# Design review: a nanobody against the YjeF N-terminal domain of Nnr

The starting design was a 119-residue nanobody modelled against a loop and neighbouring helices in the YjeF N-terminal domain of Nnr, the bifunctional NAD(P)H-hydrate repair enzyme of Synechocystis sp. No experiments stand behind these structures or binding outcomes; all are predictions.

Target sequence: MQEIENWLFTQGMPVAALMEKAALQTAQRLLTLYPLSTYPRIGVVVGPGHNGGDGLVVARELKLQGYQVQVLQPLDKLKPLTQNHVDYGKSLGIPWVDGVQALAHCDLIIDALFGVGLTRLITGAIADLITTINNLPIPVVSIDLPSGIETDTGEILGVAVEADRSFCLGLWKRAYFQDRALAHLGQTELLGIGLPPQAIA

Starting design: QVQLQESGGGLVQAGGSLRLSCAASGYSISDLSTGWYRQAPGKEREFVAAIFSDDDKYYADSVKGRFTISRDNAKNTVYLQMNSLKPEDTAVYYCAATLRSGGRSKYYWGQGTQVTVSS

Folding the sequences together gives this model.
């Protein structure tokens, strides 16, 4: 998947444009599966990379649809595109919250901490946050991969989010077919992001 | 199948105390993450306190220092000790539990117990 995305970017597809496509597809499915009338309060947990950027675009789209959205951002050093989406989300009045108990008030949690390319063990405060998410009586949806799952092997890198639903973006990651990841994936769905056939071949 | 039954609610004067109980059946409370939520009329459901399966405890800021969550595994019961009660604590209190096991996460809710704090 990463090589396919790199090919798209070298052929002129802007990173920001692909993020918008992926996040808009995700937001549309969330509107159907988790309607405002039942799930008005959304907590979005965002990481420093482009998975966090996807989460922030989703947060924006849900806010625009009338959901009560809040963002939990445990790491301050962000990729530039992700920082742009933080700035825009704040400009729209989306609150940034501290502390894990803010998540306990939500009707749905969106996991956008880490996606493709995670290789280090999750420890410390981030591991504690994931443990809290897994212990709350609140449904969890993961963007691209449950945070803490290695993209190809499905290995649990210290701790991983136990999602109720995982939206795989573009192409199935190999982790989706690994027995060791199954307990964390929940219900899985592939969301199309408009990949051309020549990028896949 | 996990079932949760709350008890111990009632009418109490401001400054008073109540202890809520959440008795579990169908599963060992020692393997569940359990918490208390409350909902006042016309308001959204609010987190109160949680005790996770590893005994870590969490409290909402509005109750920290006044409420204490605990677990008695022999009675398969979780408690919420509520001290220094205020009229703002008036609500229906719900016990909730989470069982995450092998991609079959389950959420369980009790039916609620009324707490009314008069001024």
């Amino acid at each position: 998947m990463q090589e396919i995305e790199n090919w798209l970017f070298t052929q002129g597809m802007p990173v920001a444009a692909l993020m918008e496509k992926a996040a808009l597809q995700t937001a549309q499915r969330l509107l159907t599966l988790y309607p405002l009338s039942t799930y008005p309060r959304i907590g979005v947990v965002v990481g420093p990379g482009h998975n966090g950027g996807d989460g922030l675009v989703v947060a924006r789209e849900l806010k625009l649809q009338g959901y009560q959205v809040q963002v939990l951002q445990p790491l301050d050093k962000l990729k530039p595109l992700t920082q742009n989406h933080v700035d825009y989300g704040k400009s729209l009045g989306i609150p940034w919250v501290d502390g894990v108990q803010a998540l306990a008030h939500c009707d749905l949690i969106i996991d956008a901490l880490f996606g493709v390319g995670l290789t280090r063990l999750i420890t410390g405060a981030i591991a504690d946050l994931i443990t809290t998410i897994n212990n709350l009586p609140i449904p969890v949806v993961s963007i691209d991969l449950p945070s803490g799952i290695e993209t190809d092997t499905g290995e649990i890198l210290g701790v991983a989010v136990e999602a109720d639903r995982s939206f795989c973006l573009g192409l199935w990651k190999r982790a989706y077919f690994q027995d060791r990841a199954l307990a964390h994936l929940g219900q899985t769905e592939l969301l199309g992001i408009g990949l051309p056939p020549q990028a896949i071949a | 199948q996990v079932q949760l039954q709350e008890s111990g609610g009632g009418l109490v004067q401001a400054g008073g105390s109540l202890r809520l109980s959440c008795a579990a059946s169908g599963y060992s409370i020692s393997d569940l993450s359990t918490g208390w939520y409350r909902q006042a009329p016309g308001k959204e459901r609010e987190f109160v306190a949680a005790i996770f399966s590893d005994d870590d405890k969490y409290y909402a800021d509005s109750v920290k220092g006044r409420f204490t969550i605990s677990r008695d595994n022999a009675k398969n019961t979780v408690y919420l000790q509520m001290n220094s009660l205020k009229p703002e604590d008036t609500a229906v209190y719900y016990c909730a539990a989470t069982l995450r096991s092998g991609g079959r996460s389950k959420y369980y809710w009790g039916q609620g117990t009324q707490v009314t704090v008069s001024s």

Numbering is sequential along each chain. The binder's CDR3 lay along the target's Asn134–Pro139 stretch, where binder Thr98, Arg100 and Tyr107 hydrogen-bonded to the backbone. The latter two also reached target Asp164. Binder Ser33 and Phe52 rested against target Asn135. In the binder's framework, Phe47 covered target Ala104 and His105, and Glu44 formed a salt bridge with target Arg41. Each mutant was compared with the parent sequence, meaning the best design at that point.

## p.Phe52Gln/p.Ser53Leu/p.Tyr58Arg/p.Gly103Leu

When these edits were introduced, predicted binding became far looser. In the parent sequence, Phe52 had leaned on target Thr132 and Asn135, Tyr58 had met target Val100, and Gly103 had bonded backbone to backbone with target Ala183. Replacing the aromatic rings with polar side chains may have cost packing, but the mutant could not be placed reliably, so the cause remained open.

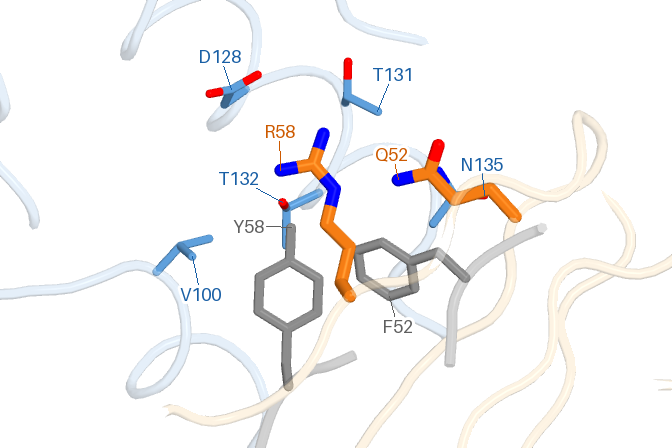
Edits p.Phe52Gln/p.Tyr58Arg, with old side chains in gray, new ones in orange, and target residues including Val100, Thr132 and Asn135 in blue. In every panel, a dashed line is a polar contact in that particular model; the text follows the consensus of the predictions, so the two can differ.

## p.Ser53Asp/p.Thr98Val/p.Arg100Tyr/p.Tyr107Trp

With this set engineered in, the target was predicted to find the binder a much looser partner. No trustworthy binding mode emerged. Binder Thr98, Arg100 and Tyr107 had all hydrogen-bonded to the target backbone, and removing their hydroxyl and guanidinium groups together plausibly dismantled that network.

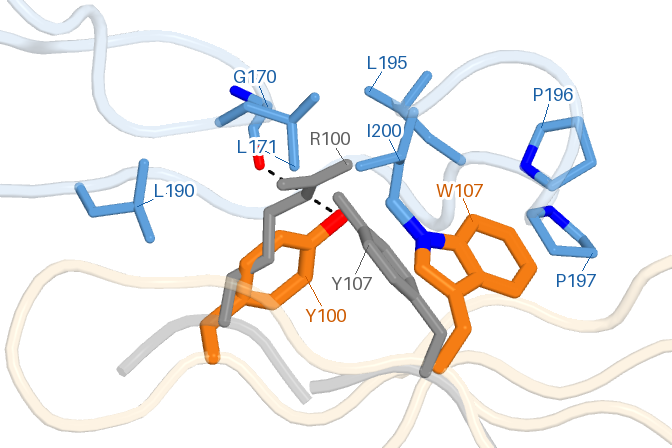
Edits p.Arg100Tyr/p.Tyr107Trp, with the old binder overlaid on the new pose near target Leu171, Leu190 and Pro196.

## p.Phe52Gln/p.Arg100Leu/p.Tyr107Asn

Carrying these edits, the binder was severely impaired in predicted binding, and its position was uncertain. Leucine could not reproduce the salt bridge from binder Arg100 to target Asp164, and asparagine lacked the ring that had covered target Pro137–Pro139. Either loss, or that of binder Phe52, could have contributed.

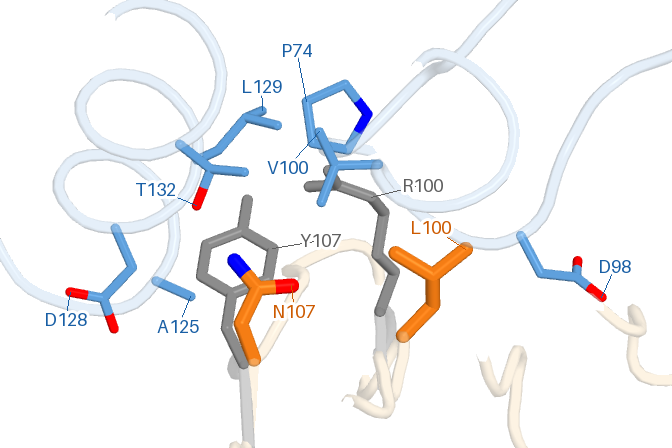
Edits p.Arg100Leu/p.Tyr107Asn, with the old binder overlaid on the new pose near target Val100, Leu129 and Thr132.

## p.Tyr107His

With p.Tyr107His alone, computed binding deteriorated versus the parent sequence. Tyrosine had spanned target Pro137, Ile138, Pro139 and Asp164, hydrogen-bonding to Asp164 and the Ile138 backbone. Histidine kept only the packing against Pro137 and Ile138. The shorter side chain apparently covered too little here, and gains elsewhere, including a salt bridge from binder Arg100 to target Glu162, did not compensate.

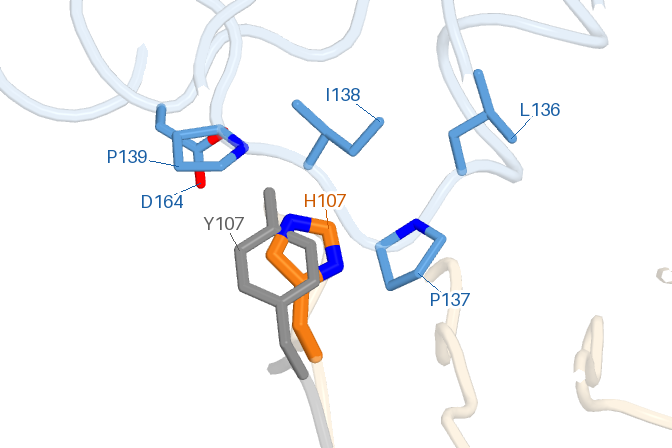
The p.Tyr107His edit beside target Pro137, Ile138, Pro139 and Asp164.

## p.Thr98Lys

Introducing p.Thr98Lys gave far tighter predicted binding, and this mutant became the parent sequence. Threonine had bonded to the backbone of target Asn135 and Leu136; lysine instead reached the Asn134 backbone and lay against Pro137. Its length probably suited the site, offering hydrocarbon to the proline and a charged amine to a backbone carbonyl. Binder Ser33 and Arg100 gained bonds to the target backbone, while binder Trp109 lost its contact with target Pro137.

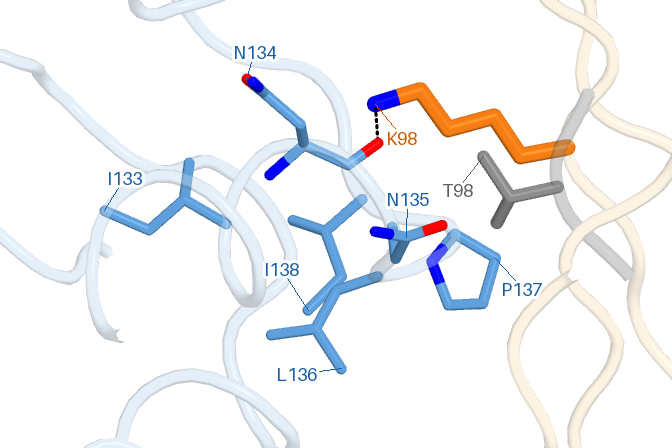
The p.Thr98Lys edit along target Ile133–Ile138.

## p.Ser53Asn/p.Lys98Asn/p.Gly103Ser

These edits made the binder a far looser predicted partner for the target. Binder Asn98 hydrogen-bonded along the target's Asn134–Leu136 backbone but gave up lysine's charge and its packing against Pro137. Binder positions 53 and 103 only grazed the target before and after. Extra backbone bonds seemed a poor substitute for lysine, although the edits were not separated.

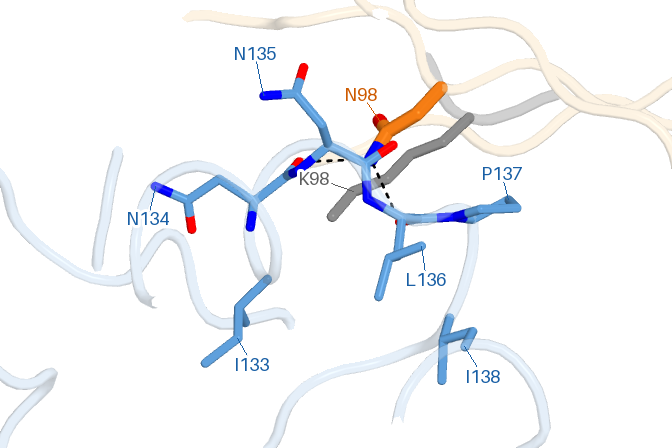
The p.Lys98Asn edit beside target Asn134, Asn135, Leu136 and Pro137.

## p.Phe52Asn/p.Gly103Ile/p.Tyr107His

Carrying this combination, the binder was greatly impaired in modelled binding, with no dependable placement. Histidine at binder position 107 had already been unfavorable alone. Losing the binder's Phe52 ring beside target Thr132 and Asn135, and stiffening CDR3 with isoleucine, may have added to the cost.

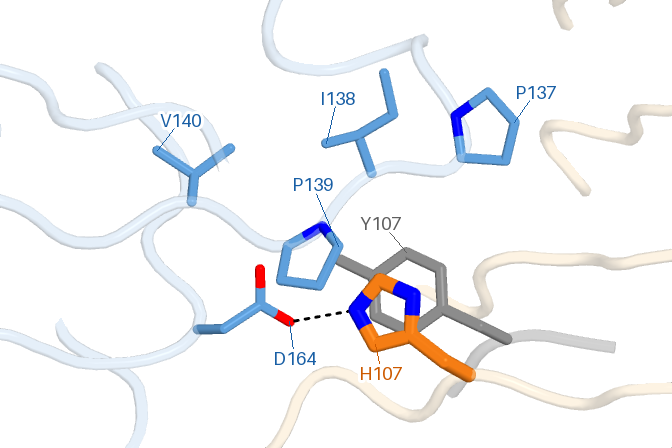
The p.Tyr107His edit with target Pro137–Val140 and Asp164.

## p.Ser53Ile/p.Tyr58Thr/p.Ala96Arg/p.Tyr107Phe

Under these edits, predicted binding held about steady, and the parent sequence was retained. Binder Phe107 still covered target Pro137–Pro139 but lost tyrosine's hydrogen bonds, and binder Thr58 only brushed target Gln101. Meanwhile, binder Arg96 bonded to the target's Pro137 backbone, and binder Arg100 and Ser105 engaged target Asp164. These gains may have offset the missing hydroxyl.

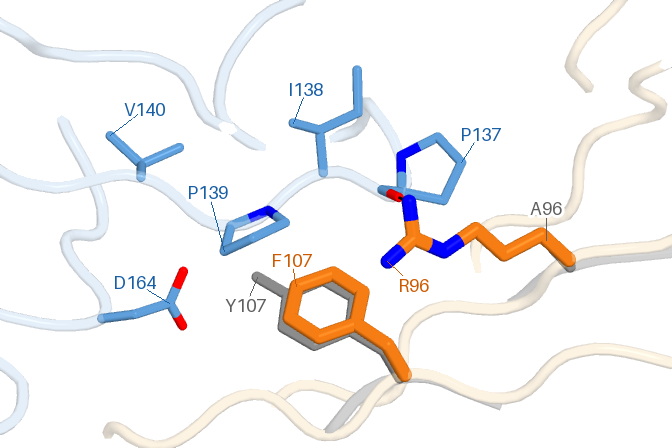
Edits p.Ala96Arg/p.Tyr107Phe near target Pro137, Pro139 and Asp164.

## p.Ser28Ala/p.Ser105Asn/p.Tyr107His

Introducing this set left computed binding roughly level, so it was not carried forward. This time binder His107 reached target Pro139 and hydrogen-bonded to Asp164, while binder Asn105 bonded to the target's Glu162 backbone. That support may explain why histidine was tolerated here. Binder position 28 stayed off the interface.

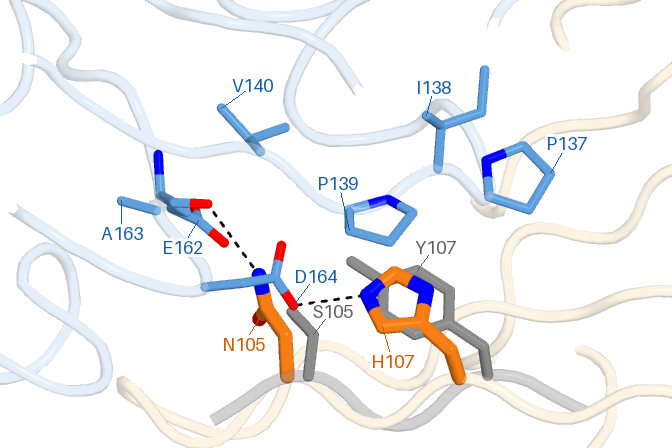
Edits p.Ser105Asn/p.Tyr107His near target Pro139, Glu162 and Asp164.

## p.Tyr58Leu/p.Arg104Ile/p.Ser105Asn

With these edits built in, the target was predicted to find the binder a tighter partner, and the mutant became the parent sequence. Where serine had scarcely met target Asp164, binder Asn105 hydrogen-bonded to it and to the target's Glu162 backbone. Binder Leu58 preserved packing against target Gln101, while position 104 lost contact with target Gln187. The longer amide was a plausible contributor, though it was never tested alone.

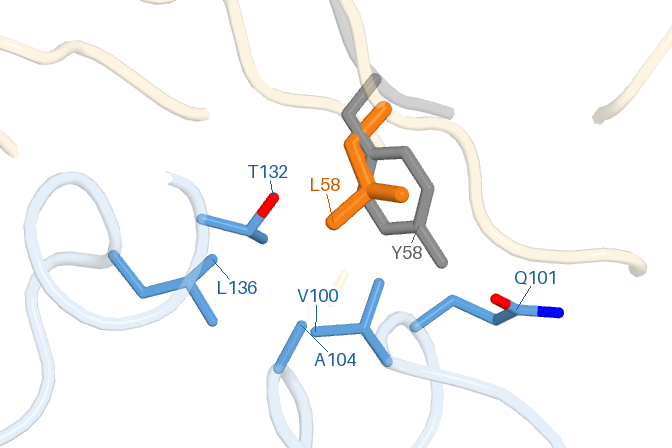
The p.Tyr58Leu edit near target Val100, Gln101 and Ala104.

## p.Ser33Tyr/p.Leu58Asn/p.Ala97Val/p.Tyr107Leu

Bearing these edits, the binder fell far below the parent sequence in predicted binding. Binder Leu107 touched only target Pro137, abandoning Ile138, Pro139 and Asp164. Binder Tyr33 added packing but lost serine's hydrogen bond to target Asn135, and the binder's Glu44 and Phe47 also lost bonds. Contacts at binder positions 58 and 97 changed little. Reduced loop coverage and fewer polar contacts probably both mattered.

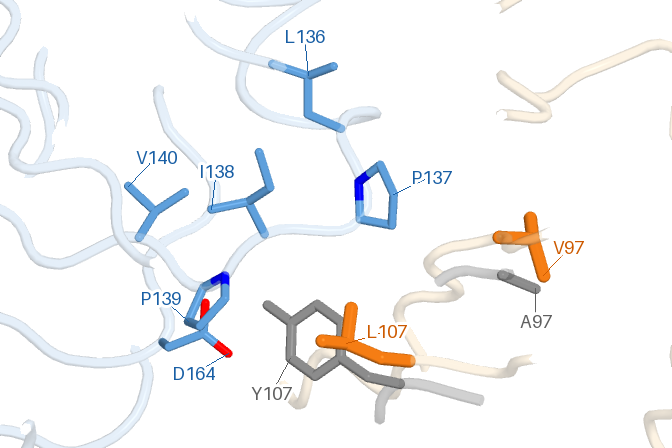
Edits p.Ala97Val/p.Tyr107Leu beside target Leu136–Val140 and Asp164.

## p.Leu58Phe/p.Lys98Thr/p.Asn105Ser/p.Tyr107Arg

With this set, modelled binding deteriorated sharply, and the binder shifted on the target. Binder Arg107 paired with target Asp107 but sat near the like-charged target Arg41. Binder Thr98 did not reach target Asn134, and binder positions 105 and 107 both left target Asp164. Broader packing by binder Phe58 apparently could not repay those losses.

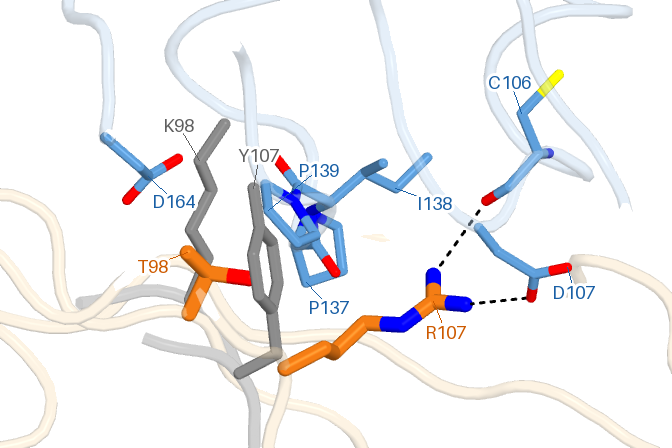
Edits p.Lys98Thr/p.Tyr107Arg, with the old binder overlaid on the new pose near target Asp107, Pro137 and Asp164.

## p.Ser53Arg/p.Gly102Tyr/p.Asn105Ser/p.Lys106Tyr

Introducing these edits tightened predicted binding, and all were carried forward. Binder Arg53 turned a glancing contact into hydrogen bonding with target Asn135 and a salt bridge to target Glu162. Binder Ser105 kept a bond to target Asp164 but released the Glu162 backbone, and neither new tyrosine made lasting contact. Arginine's reach and charge offered the likeliest explanation, although indirect effects on CDR3 remained possible.

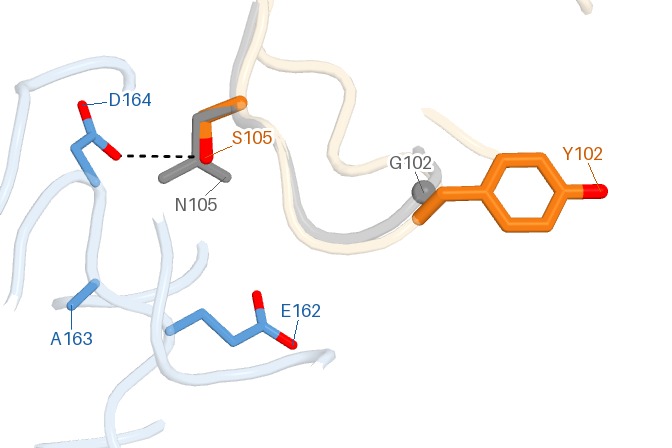
Edits p.Gly102Tyr/p.Asn105Ser with target Glu162, Ala163 and Asp164.

## p.Asp31Glu/p.Asp55Gly/p.Lys57Thr/p.Lys98Arg

Engineered this way, the binder was predicted to be an essentially unchanged partner, and the parent sequence stayed. Binder Arg98 kept lysine's contacts with target Asn134 and Pro137 and added a salt bridge to Glu162. The other edited positions lay off the interface. The contacts did not explain why the added bridge brought no gain.

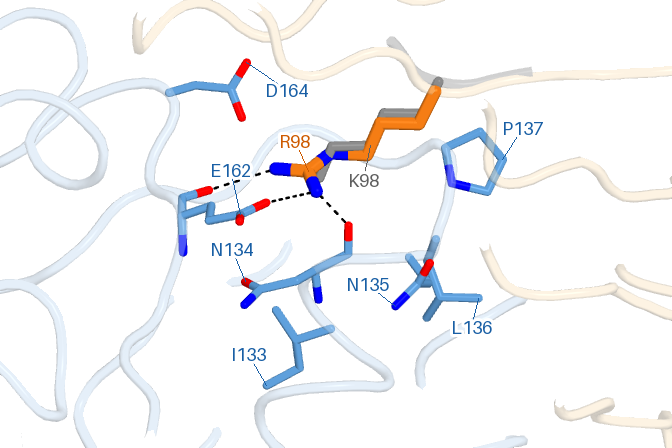
The p.Lys98Arg edit near target Asn134, Pro137 and Glu162.

## The resulting design and what the target wants

The best design carried p.Ser53Arg/p.Tyr58Leu/p.Thr98Lys/p.Gly102Tyr/p.Arg104Ile/p.Lys106Tyr, with position 105 back at serine. It was predicted to bind far better than the start, and its interface was modelled with confidence.

Final design: QVQLQESGGGLVQAGGSLRLSCAASGYSISDLSTGWYRQAPGKEREFVAAIFRDDDKLYADSVKGRFTISRDNAKNTVYLQMNSLKPEDTAVYYCAAKLRSYGISYYYWGQGTQVTVSS

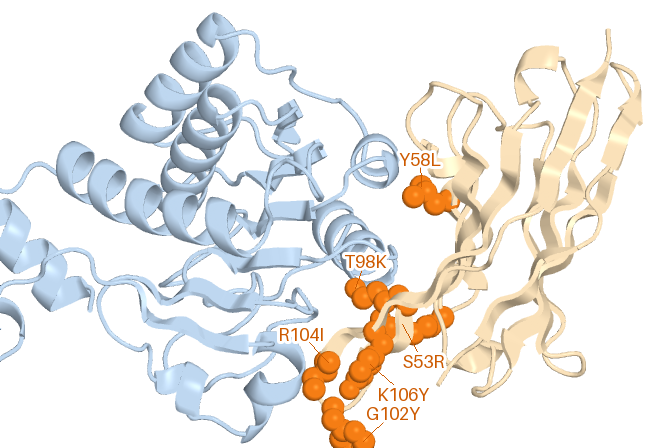
The whole final complex, with the target in pale blue, the binder in pale orange and side chains that differ from the start as orange spheres.

The predictions favored a binder that covered the target's Pro137–Pro139 loop while hydrogen-bonding to the nearby backbone and to Glu162 and Asp164. The clearest preferences were a long, positive side chain at binder position 98, either lysine or arginine, and tyrosine at 107. Phenylalanine or histidine at 107 held level only alongside other edits.

Less directly, they favored binder Arg53 facing target Glu162, serine or asparagine at binder position 105 facing target Asp164, and leucine as sufficient at binder position 58. The binder's Ser33, Phe52 and Arg100 appeared worth keeping, since every mutant replacing them fared far worse, though always with other edits present. Its framework residues Tyr37, Glu44, Arg45 and Phe47 also held the interface but were never varied. The predictions argued against short side chains at binder position 98, non-aromatic ones at 107, and replacing several of these anchors at once.